Q: Which residue stands out in this binding site?

A: A tyrosine on a short helix, which several side chains of the starting nanobody touch. The target is a putative transcriptional regulator with C-terminal CBS domains, from Desulfallaceae. Every structure and binding effect here, however plausible, is computed rather than measured.

Q: The sequences, numbered sequentially along each chain, are these.

Target: MKNPYEKKVQDIMIPMYDYPTVSAKATLKDAVQVLMNAYNPQKNKPRTGRQCVFVVENNEMVGIFGINELLAAIEPHHVKGTIFGGTKGYNVWAMPVFWEGLFTERCAEVTNKQVIEYMRPIESYVDIKDTLLKAAYFMIQNNIDDVAVKDKGRIVGMIRRADLFKEITRLMISDVQMPNTADPNTMPYMGNLAVDTKSM

Starting nanobody: QVQLVESGGGLVQAGGSLRLSCAASGSISNIFFMGWYRQAPGKQRELVATIFNDGYTYYADSVKGRFTISRDNAKNTVYLQMNSLKPEDTAVYYCRHLLEDGAFFNSYWGQGTQVTVSS

Co-folded model of the target and the binder:
Amino acid sequence: MKNPYEKKVQDIMIPMYDYPTVSAKATLKDAVQVLMNAYNPQKNKPRTGRQCVFVVENNEMVGIFGINELLAAIEPHHVKGTIFGGTKGYNVWAMPVFWEGLFTERCAEVTNKQVIEYMRPIESYVDIKDTLLKAAYFMIQNNIDDVAVKDKGRIVGMIRRADLFKEITRLMISDVQMPNTADPNTMPYMGNLAVDTKSM
Amino acid sequence: QVQLVESGGGLVQAGGSLRLSCAASGSISNIFFMGWYRQAPGKQRELVATIFNDGYTYYADSVKGRFTISRDNAKNTVYLQMNSLKPEDTAVYYCRHLLEDGAFFNSYWGQGTQVTVSS
């Protein structure tokens, strides 16, 4: 039976006051510093999942900047393979020397660019009282990993795909009953063991 | 540099009221929000209430309807009116201000004030 007290967006979202933030005046270097300070790879904390920062301008959230936006910013400049005047050239991207150092070079080129040039603008929202399935549907339909949450016209937080996954795990795994194993010669069972993921 | 000074904590019987104050001094500009957090013994610090510079307020479910956050912009002071206090409200209460400073936002915390609610 479904629980009539199913959690809502407000129950699993990351509130704005707990989300890492940068000013719209920030460079990519500044934003990466905030991302790095928020990232904890050694602890493998799935509750936060994807790491992003809010970009704030004039006391309003205007965008999101995370690893996806950073990787898009450092994409190599396009270099087409060429065929010169009826003679065959060769694709520059196929030569190993073409790729050498490009990662470093692109990072250096964008370091001092403004975060507002590379952020994902906030263009869509769910309501704080929306259901989790509605938020999931919206993420899928718009091909996005996180959605701003509004209450009374104000952005108050962010719900992320990782937050939905944590709740899915809680519902699916916490309801799993470990099977009892019988000893063929005696009363066959082991005690029930459950994985409790609710507190994570 | 910003300093936050909390006051108004103390011992009160269940059902009573307290009013906390948090006065900010120093180079105060571009305040994004102000808020109150609390930490009970052996527990993690948790949000109690926040107020943003546009007046939007947020309350933890455990205090909604009992606590009221407010501010006096002229005095750079935030208040927490705590009514109908319960023993589970016993904690050290911390004031927090989040300020924009160039490219970054910095949290400033008060020293904490003890609130003890007796049965």
């Amino acid at each position: 039976m479904k629980n009539p007290y199913e959690k809502k967006v407000q129950d699993i979202m990351i509130p704005m006051y707990d989300y890492p933030t940068v000013s719209a005046k920030a460079t990519l270097k500044d934003a990466v510093q905030v991302l790095m300070n928020a990232y904890n790879p050694q602890k493998n904390k799935p509750r936060t999942g994807r790491q992003c920062v809010f970009v704030v301008e004039n006391n309003e959230m205007v965008g999101i900047f995370g690893i996806n936006e950073l990787l898009a910013a450092i994409e190599p400049h396009h270099v087409k393979g060429t065929i010169f005047g009826g003679t065959k050239g060769y694709n520059v991207w196929a030569m190993p020397v073409f790729w050498e150092g490009l990662f470093t070079e692109r990072c250096a080129e964008v370091t001092n660019k403004q975060v507002i040039e590379y952020m994902r603008p906030i263009e869509s929202y769910v309501d704080i009282k929306d259901t989790l399935l509605k938020a999931a549907y919206f993420m899928i339909q718009n091909n996005i990993d996180d959605v701003a949450v509004k209450d009374k016209g104000r952005i108050v937080g962010m719900i992320r795909r990782a937050d939905l996954f944590k709740e899915i795990t809680r519902l699916m795994i916490s309801d799993v009953q470990m099977p009892n194993t019988a000893d063929p010669n005696t009363m066959p069972y082991m005690g029930n063991l459950a994985v409790d993921t609710k507190s994570m | 540099q910003v300093q936050l000074v909390e006051s108004g904590g103390g011992l009160v019987q269940a059902g009573g009221s307290l009013r906390l104050s948090c006065a900010a001094s120093g180079s105060i500009s571009n305040i994004f929000f102000m808020g109150w957090y609390r930490q009970a013994p052996g527990k993690q610090r948790e949000l109690v209430a926040t107020i943003f510079n546009d007046g939007y307020t947020y309350y933890a479910d455990s205090v909604k309807g009992r606590f009221t956050i407010s501010r006096d912009n002229a005095k750079n002071t935030v208040y927490l009116q705590m009514n109908s206090l319960k023993p589970e409200d016993t904690a050290v209460y911390y004031c927090r201000h989040l300020l924009e400073d160039g490219a970054f936002f910095n949290s400033y915390w008060g020293q904490g004030t003890q609130v003890t609610v007796s049965s």

Each round mutates the parent, the best nanobody so far. How does F33E with F105W rank against the start?

A: Far below it in predicted binding, with no reliable pose. In the parent, Phe33 of CDR1 rests on that tyrosine, the target's Tyr17, and Phe105 of CDR3 lies against target Thr21, Val22, Ser23 and Val56. Glutamate may bury a charge, or tryptophan may be too large.

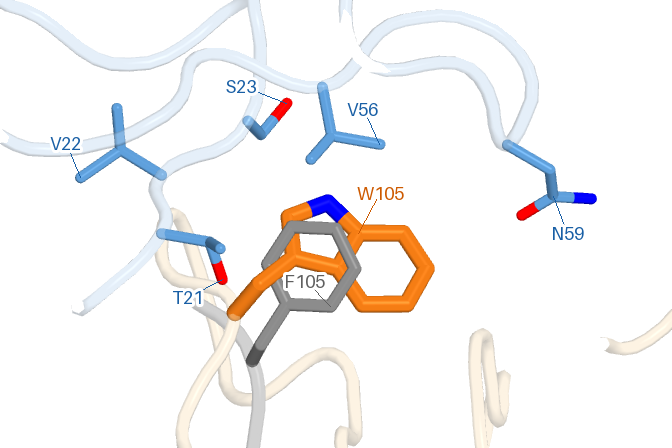
F105W is shown by target Thr21, Val22, Ser23 and Val56, with the old side chain gray, the new one orange and target residues blue. Each close-up shows one of several predicted models, with close polar atoms joined by dashes; the text goes by what most predictions agree on, which may be fewer bonds.

Q: Do Y58F and A103V improve the fit?

A: Yes, predicted binding improves, and this becomes the parent. In CDR2, Tyr58 lay on target Tyr17, while Phe58, lacking the hydroxyl, reaches the target's nonpolar Met13, Ile128 and Val156. In CDR3, Val103 keeps alanine's backbone hydrogen bond to target Ser23 and its contacts with Ala26 and Asp30, adding packing against Ser23 and Lys25. Either gain could offset the lost hydrogen bond from binder Glu100 to Ser23.

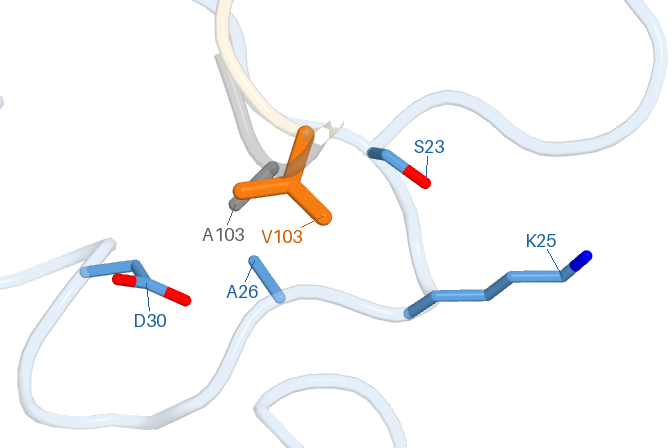
A103V is shown by target Ser23, Lys25, Ala26 and Asp30.

Q: Which way does Y56N move binding?

A: Downward, in the prediction. Tyr56 of CDR2 hydrogen-bonds to target Asp151 and presses against Arg154 and Val156. Asparagine keeps only the Arg154 contact, probably being too short to span them.

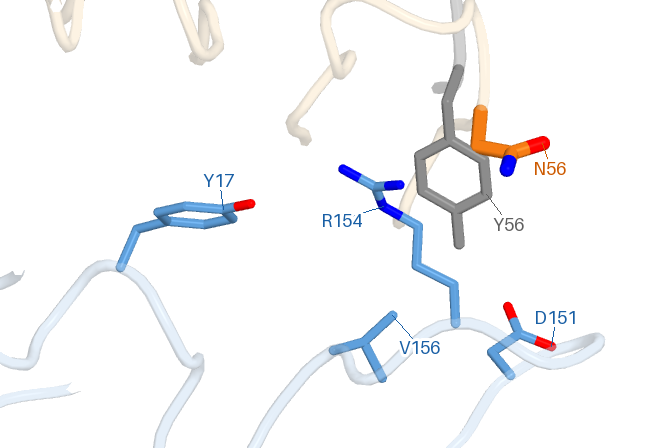
Y56N is shown by target Asp151, Arg154 and Val156.

Q: Where does V103W with F105L rank?

A: Far below the parent, with no dependable pose predicted. Tryptophan may crowd valine's place beside target Ser23 and Ala26, while leucine gives up the flat ring lying on Thr21 and Val22.

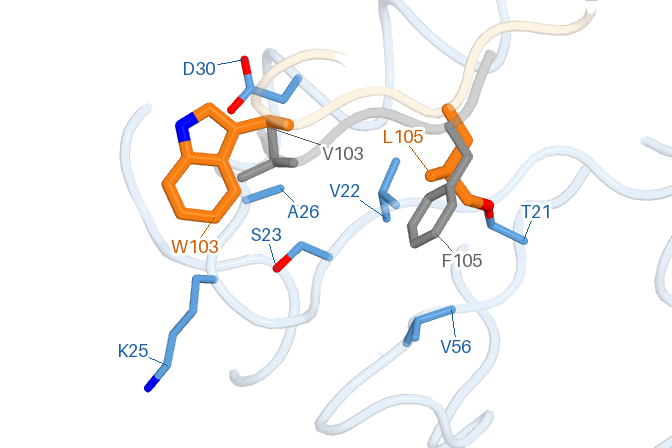
V103W and F105L are shown by target Thr21, Val22, Ser23 and Ala26.

Q: Do N53G and Y56R make a better match?

A: No, predicted binding is much worse, and the pose is uncertain. Asn53 of CDR2 only grazes target Asn59, though glycine could loosen the loop. Arginine at 56 removes the tyrosine ring and may put a positive charge against target Arg154.

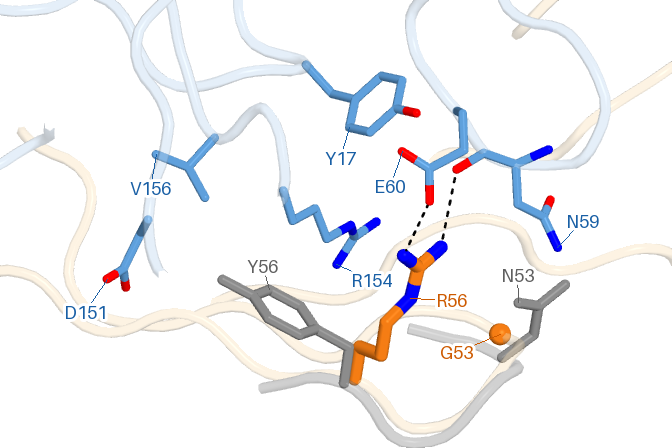
Y56R and N53G are shown by target Asn59, Asp151 and Arg154.

Q: In what direction do T50I and Y56P take binding?

A: The prediction goes down. Ile50 in CDR2 touches target Tyr17 as threonine did, but Pro56 loses target Asp151 and Val156, keeping only Arg154. That echoes Y56N, making proline the likelier cause. Framework Tyr37 also loses its hydrogen bond to target Asp18.

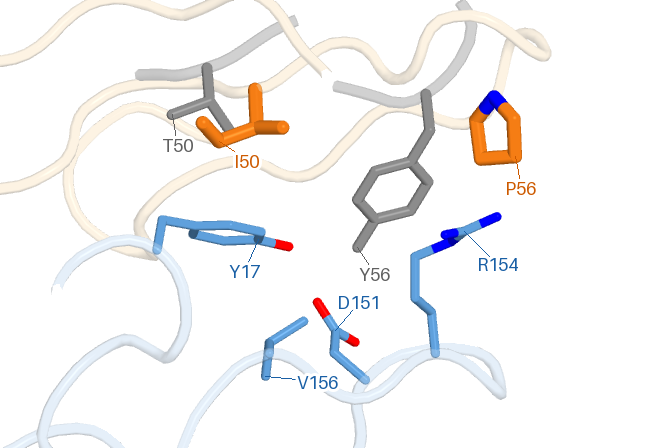
Y56P and T50I are shown by target Tyr17, Asp151, Arg154 and Val156.

Q: How does F33L with R96V compare with the parent?

A: It is predicted to bind less well, in a shifted pose. Leu33 still meets target Tyr17. Arg96 of CDR3 hydrogen-bonded to that residue's backbone and formed a salt bridge with target Asp18. Valine's side chain can do neither and finds no lasting contact, which probably explains the drop.

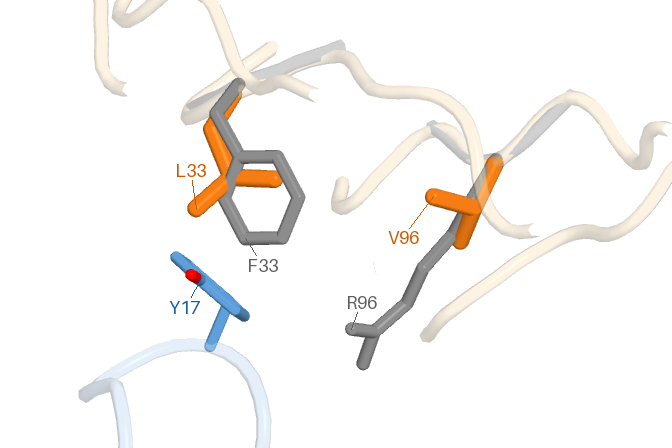
R96V and F33L are shown by target Tyr17, with the old binder laid onto the new pose.

Q: Do F32M and F52W improve complementarity?

A: No, predicted binding is about unchanged, so the parent stays. The pose shifts, with position 32 in CDR1 trading target Asn59 for Met16 and Val56. Position 52 in CDR2 keeps target Arg154 but trades Tyr17 for Met16, while binder Arg96 gains packing on Tyr17. These exchanges seem to balance.

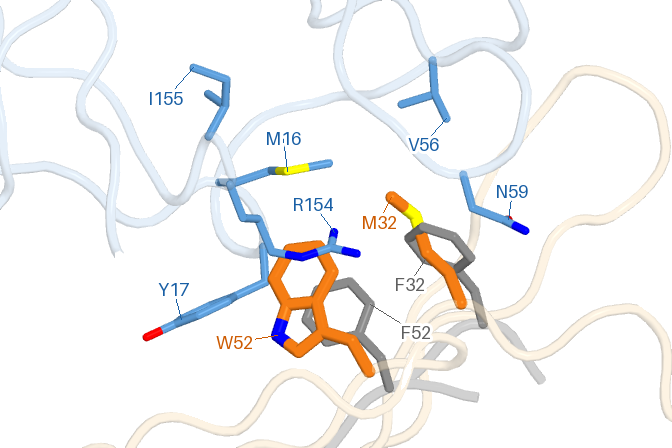
F52W and F32M are shown by target Met16, Tyr17, Val56, Asn59 and Arg154.

Q: Where do F58Y and R96L send binding?

A: Sharply downward in the prediction, leaving no trustworthy pose. The hydroxyl returns to a ring that sits by target Met13 and Val156, and leucine removes arginine's polar links to target Tyr17 and Asp18. The start accommodated Tyr58, so losing arginine may matter more.

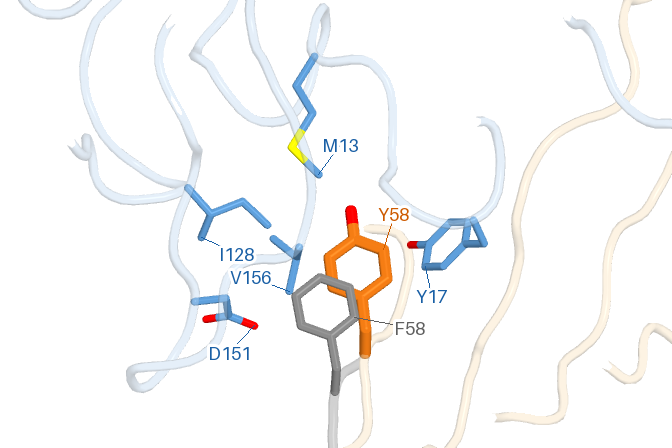
F58Y is shown by target Met13, Tyr17, Ile128 and Val156.

Q: How does F58N with V103A rank?

A: Below the parent in predicted binding. Small, polar Asn58 has no stable hold on the target's nonpolar patch. Ala103 retains the backbone bond to target Ser23 but loses packing on Ser23 and Lys25. Binder Glu100 regains its bond to Ser23, while binder Tyr37 loses its bond to target Asp18.

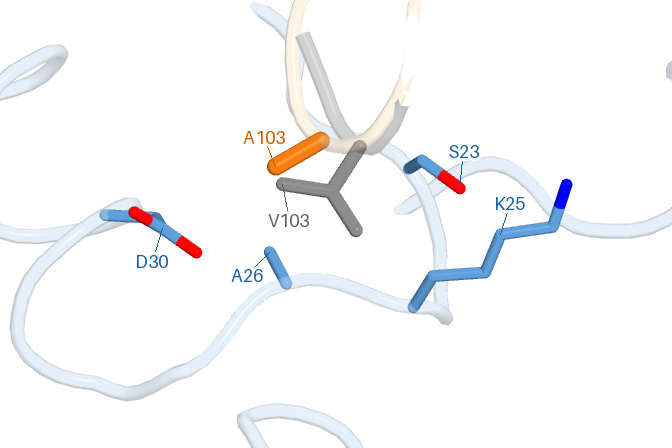
V103A is shown by target Ser23, Lys25, Ala26 and Asp30.

Q: Do F32W and Y56V suit the interface better?

A: No, predicted binding worsens greatly, and no convincing pose emerges. Tryptophan adds bulk where Phe32 meets target Asn59. Valine lacks the reach and hydroxyl that Tyr56 uses to bond with target Asp151. Either could be responsible.

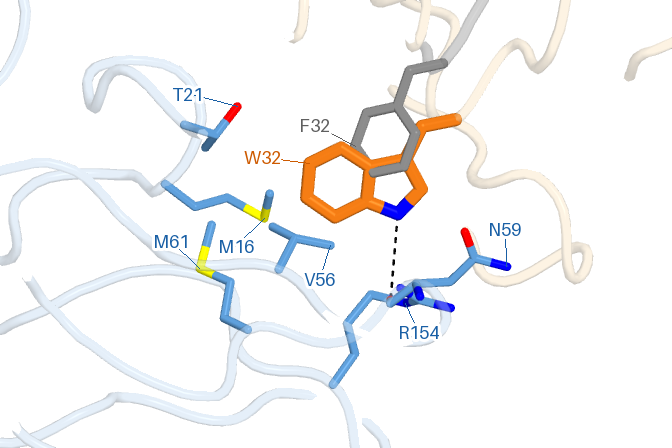
F32W is shown by target Met16, Val56, Asn59 and Met61.

Q: Which way does binding go with Y56L and V103H?

A: Steeply down, by prediction, and the pose is unresolved. Leucine cannot replace tyrosine's hydrogen bond to target Asp151, and histidine's larger, polar ring may fit poorly by target Ala26.

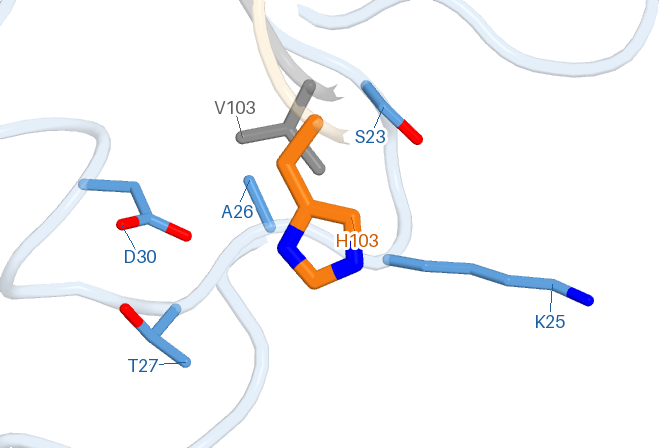
V103H is shown by target Ser23, Lys25, Ala26 and Asp30.

Q: Where does T50F stand against the parent?

A: About level in predicted binding, and it is not kept. Phenylalanine preserves threonine's contact with target Tyr17 and also reaches Val156. There seems to be room for a ring, but little reward.

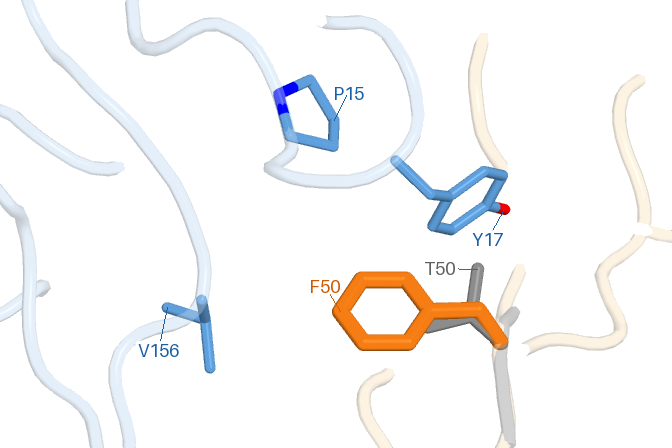
T50F is shown by target Pro15, Tyr17 and Val156, with the old binder laid onto the new pose.

Q: Do V103L and F105S improve the fit?

A: No, predicted binding is far worse, without a credible pose. Serine removes the ring covering target Thr21, Val22 and Val56, and leucine may overfill valine's place by target Ala26. Their separate effects are unknown.

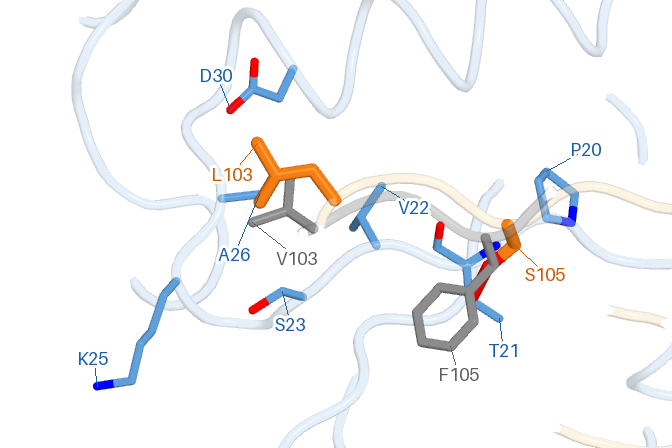
V103L and F105S are shown by target Thr21, Val22, Ser23 and Ala26.

Q: Does F33V move binding either way?

A: It is predicted to stay roughly put, so the parent remains. Valine touches target Tyr17 as phenylalanine did, suggesting that this contact needs no aromatic ring.

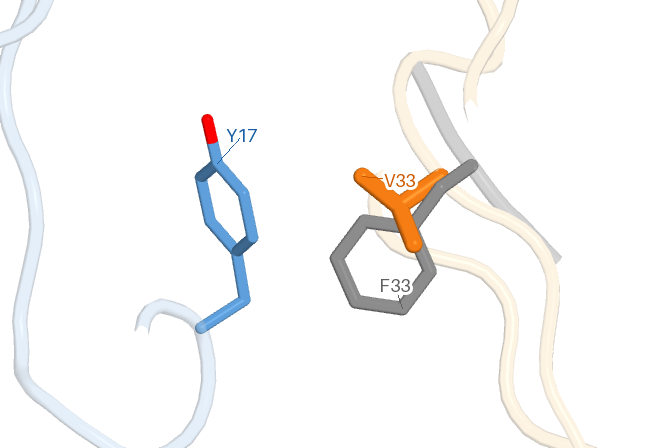
F33V is shown by target Tyr17.

Q: How does F33I with L98R rank?

A: Above the parent in predicted binding, and both carry forward. Ile33 keeps the contact with target Tyr17. In CDR3, Leu98 had no persistent partner, whereas Arg98 hydrogen-bonds to target Thr21 and the backbones of Tyr17 and Tyr19. Arginine's reach and multiple donors suit backbone carbonyls, so it plausibly drives the gain, though it is not tested alone.

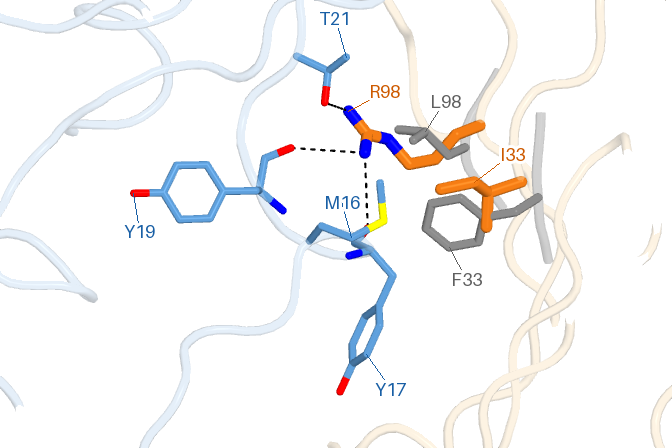
L98R and F33I are shown by target Tyr17, Tyr19 and Thr21.

Q: Does S107D improve complementarity?

A: Yes, predicted binding improves greatly, and it is kept. Ser107 in CDR3 had no regular contact, and aspartate only brushes target Tyr17. Elsewhere, binder Phe32 gains target Met61, and binder Ile33 gains target Met16 and a backbone hydrogen bond to Tyr17. The binder loses Tyr56's packing on Asp151, a Phe58 contact with Tyr17 and Arg96's salt bridge to Asp18. These contacts don't explain so large a gain. Aspartate might steady the binder's Arg96 or Arg98, but that is conjecture.

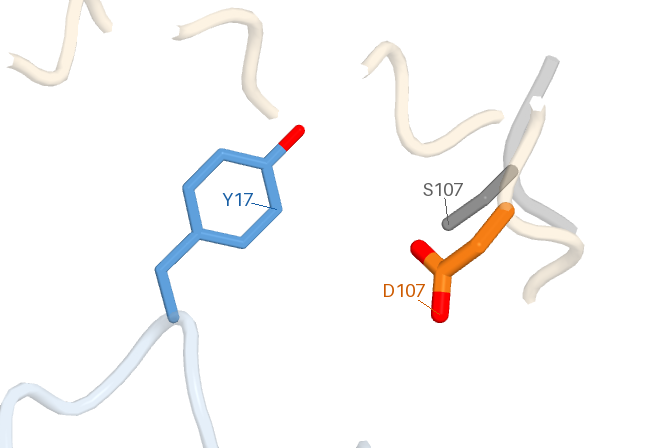
S107D is shown by target Tyr17.

Q: Which design is best overall?

A: The one carrying F33I, Y58F, L98R, A103V and S107D. It is predicted to bind far better than the start, with a confidently modelled interface.

Final nanobody: QVQLVESGGGLVQAGGSLRLSCAASGSISNIFIMGWYRQAPGKQRELVATIFNDGYTFYADSVKGRFTISRDNAKNTVYLQMNSLKPEDTAVYYCRHRLEDGVFFNDYWGQGTQVTVSS

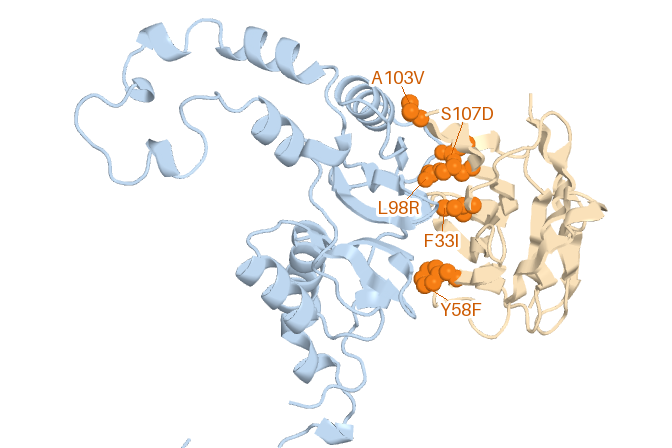
The final complex shows the target in pale blue, the binder in pale orange and the side chains that differ from the start as orange spheres.

Q: What does this target want from a binder?

A: The predictions favor surrounding target Tyr17, with binder Ile33, Tyr37, Leu47 and Thr50 against it and Arg96 and Arg98 bonding to its backbone. Position 33 accepts phenylalanine, valine or isoleucine, and aspartate is favored at 107.

In CDR2, they favor Tyr56 bonding to target Asp151, Asp54 pairing with target Arg154, and nonpolar Phe58 on target Met13 and Val156. In CDR3, they favor compact Val103 with its backbone bond to target Ser23, Phe104 against target Asp30 and Val34, and Phe105 over target Thr21, Val22 and Val56.

They disfavor replacing Tyr56. Variants that lose Arg96 or Phe105, put a charge at 33 or go larger than valine at 103 also fare poorly, though those changes always come paired with another mutation.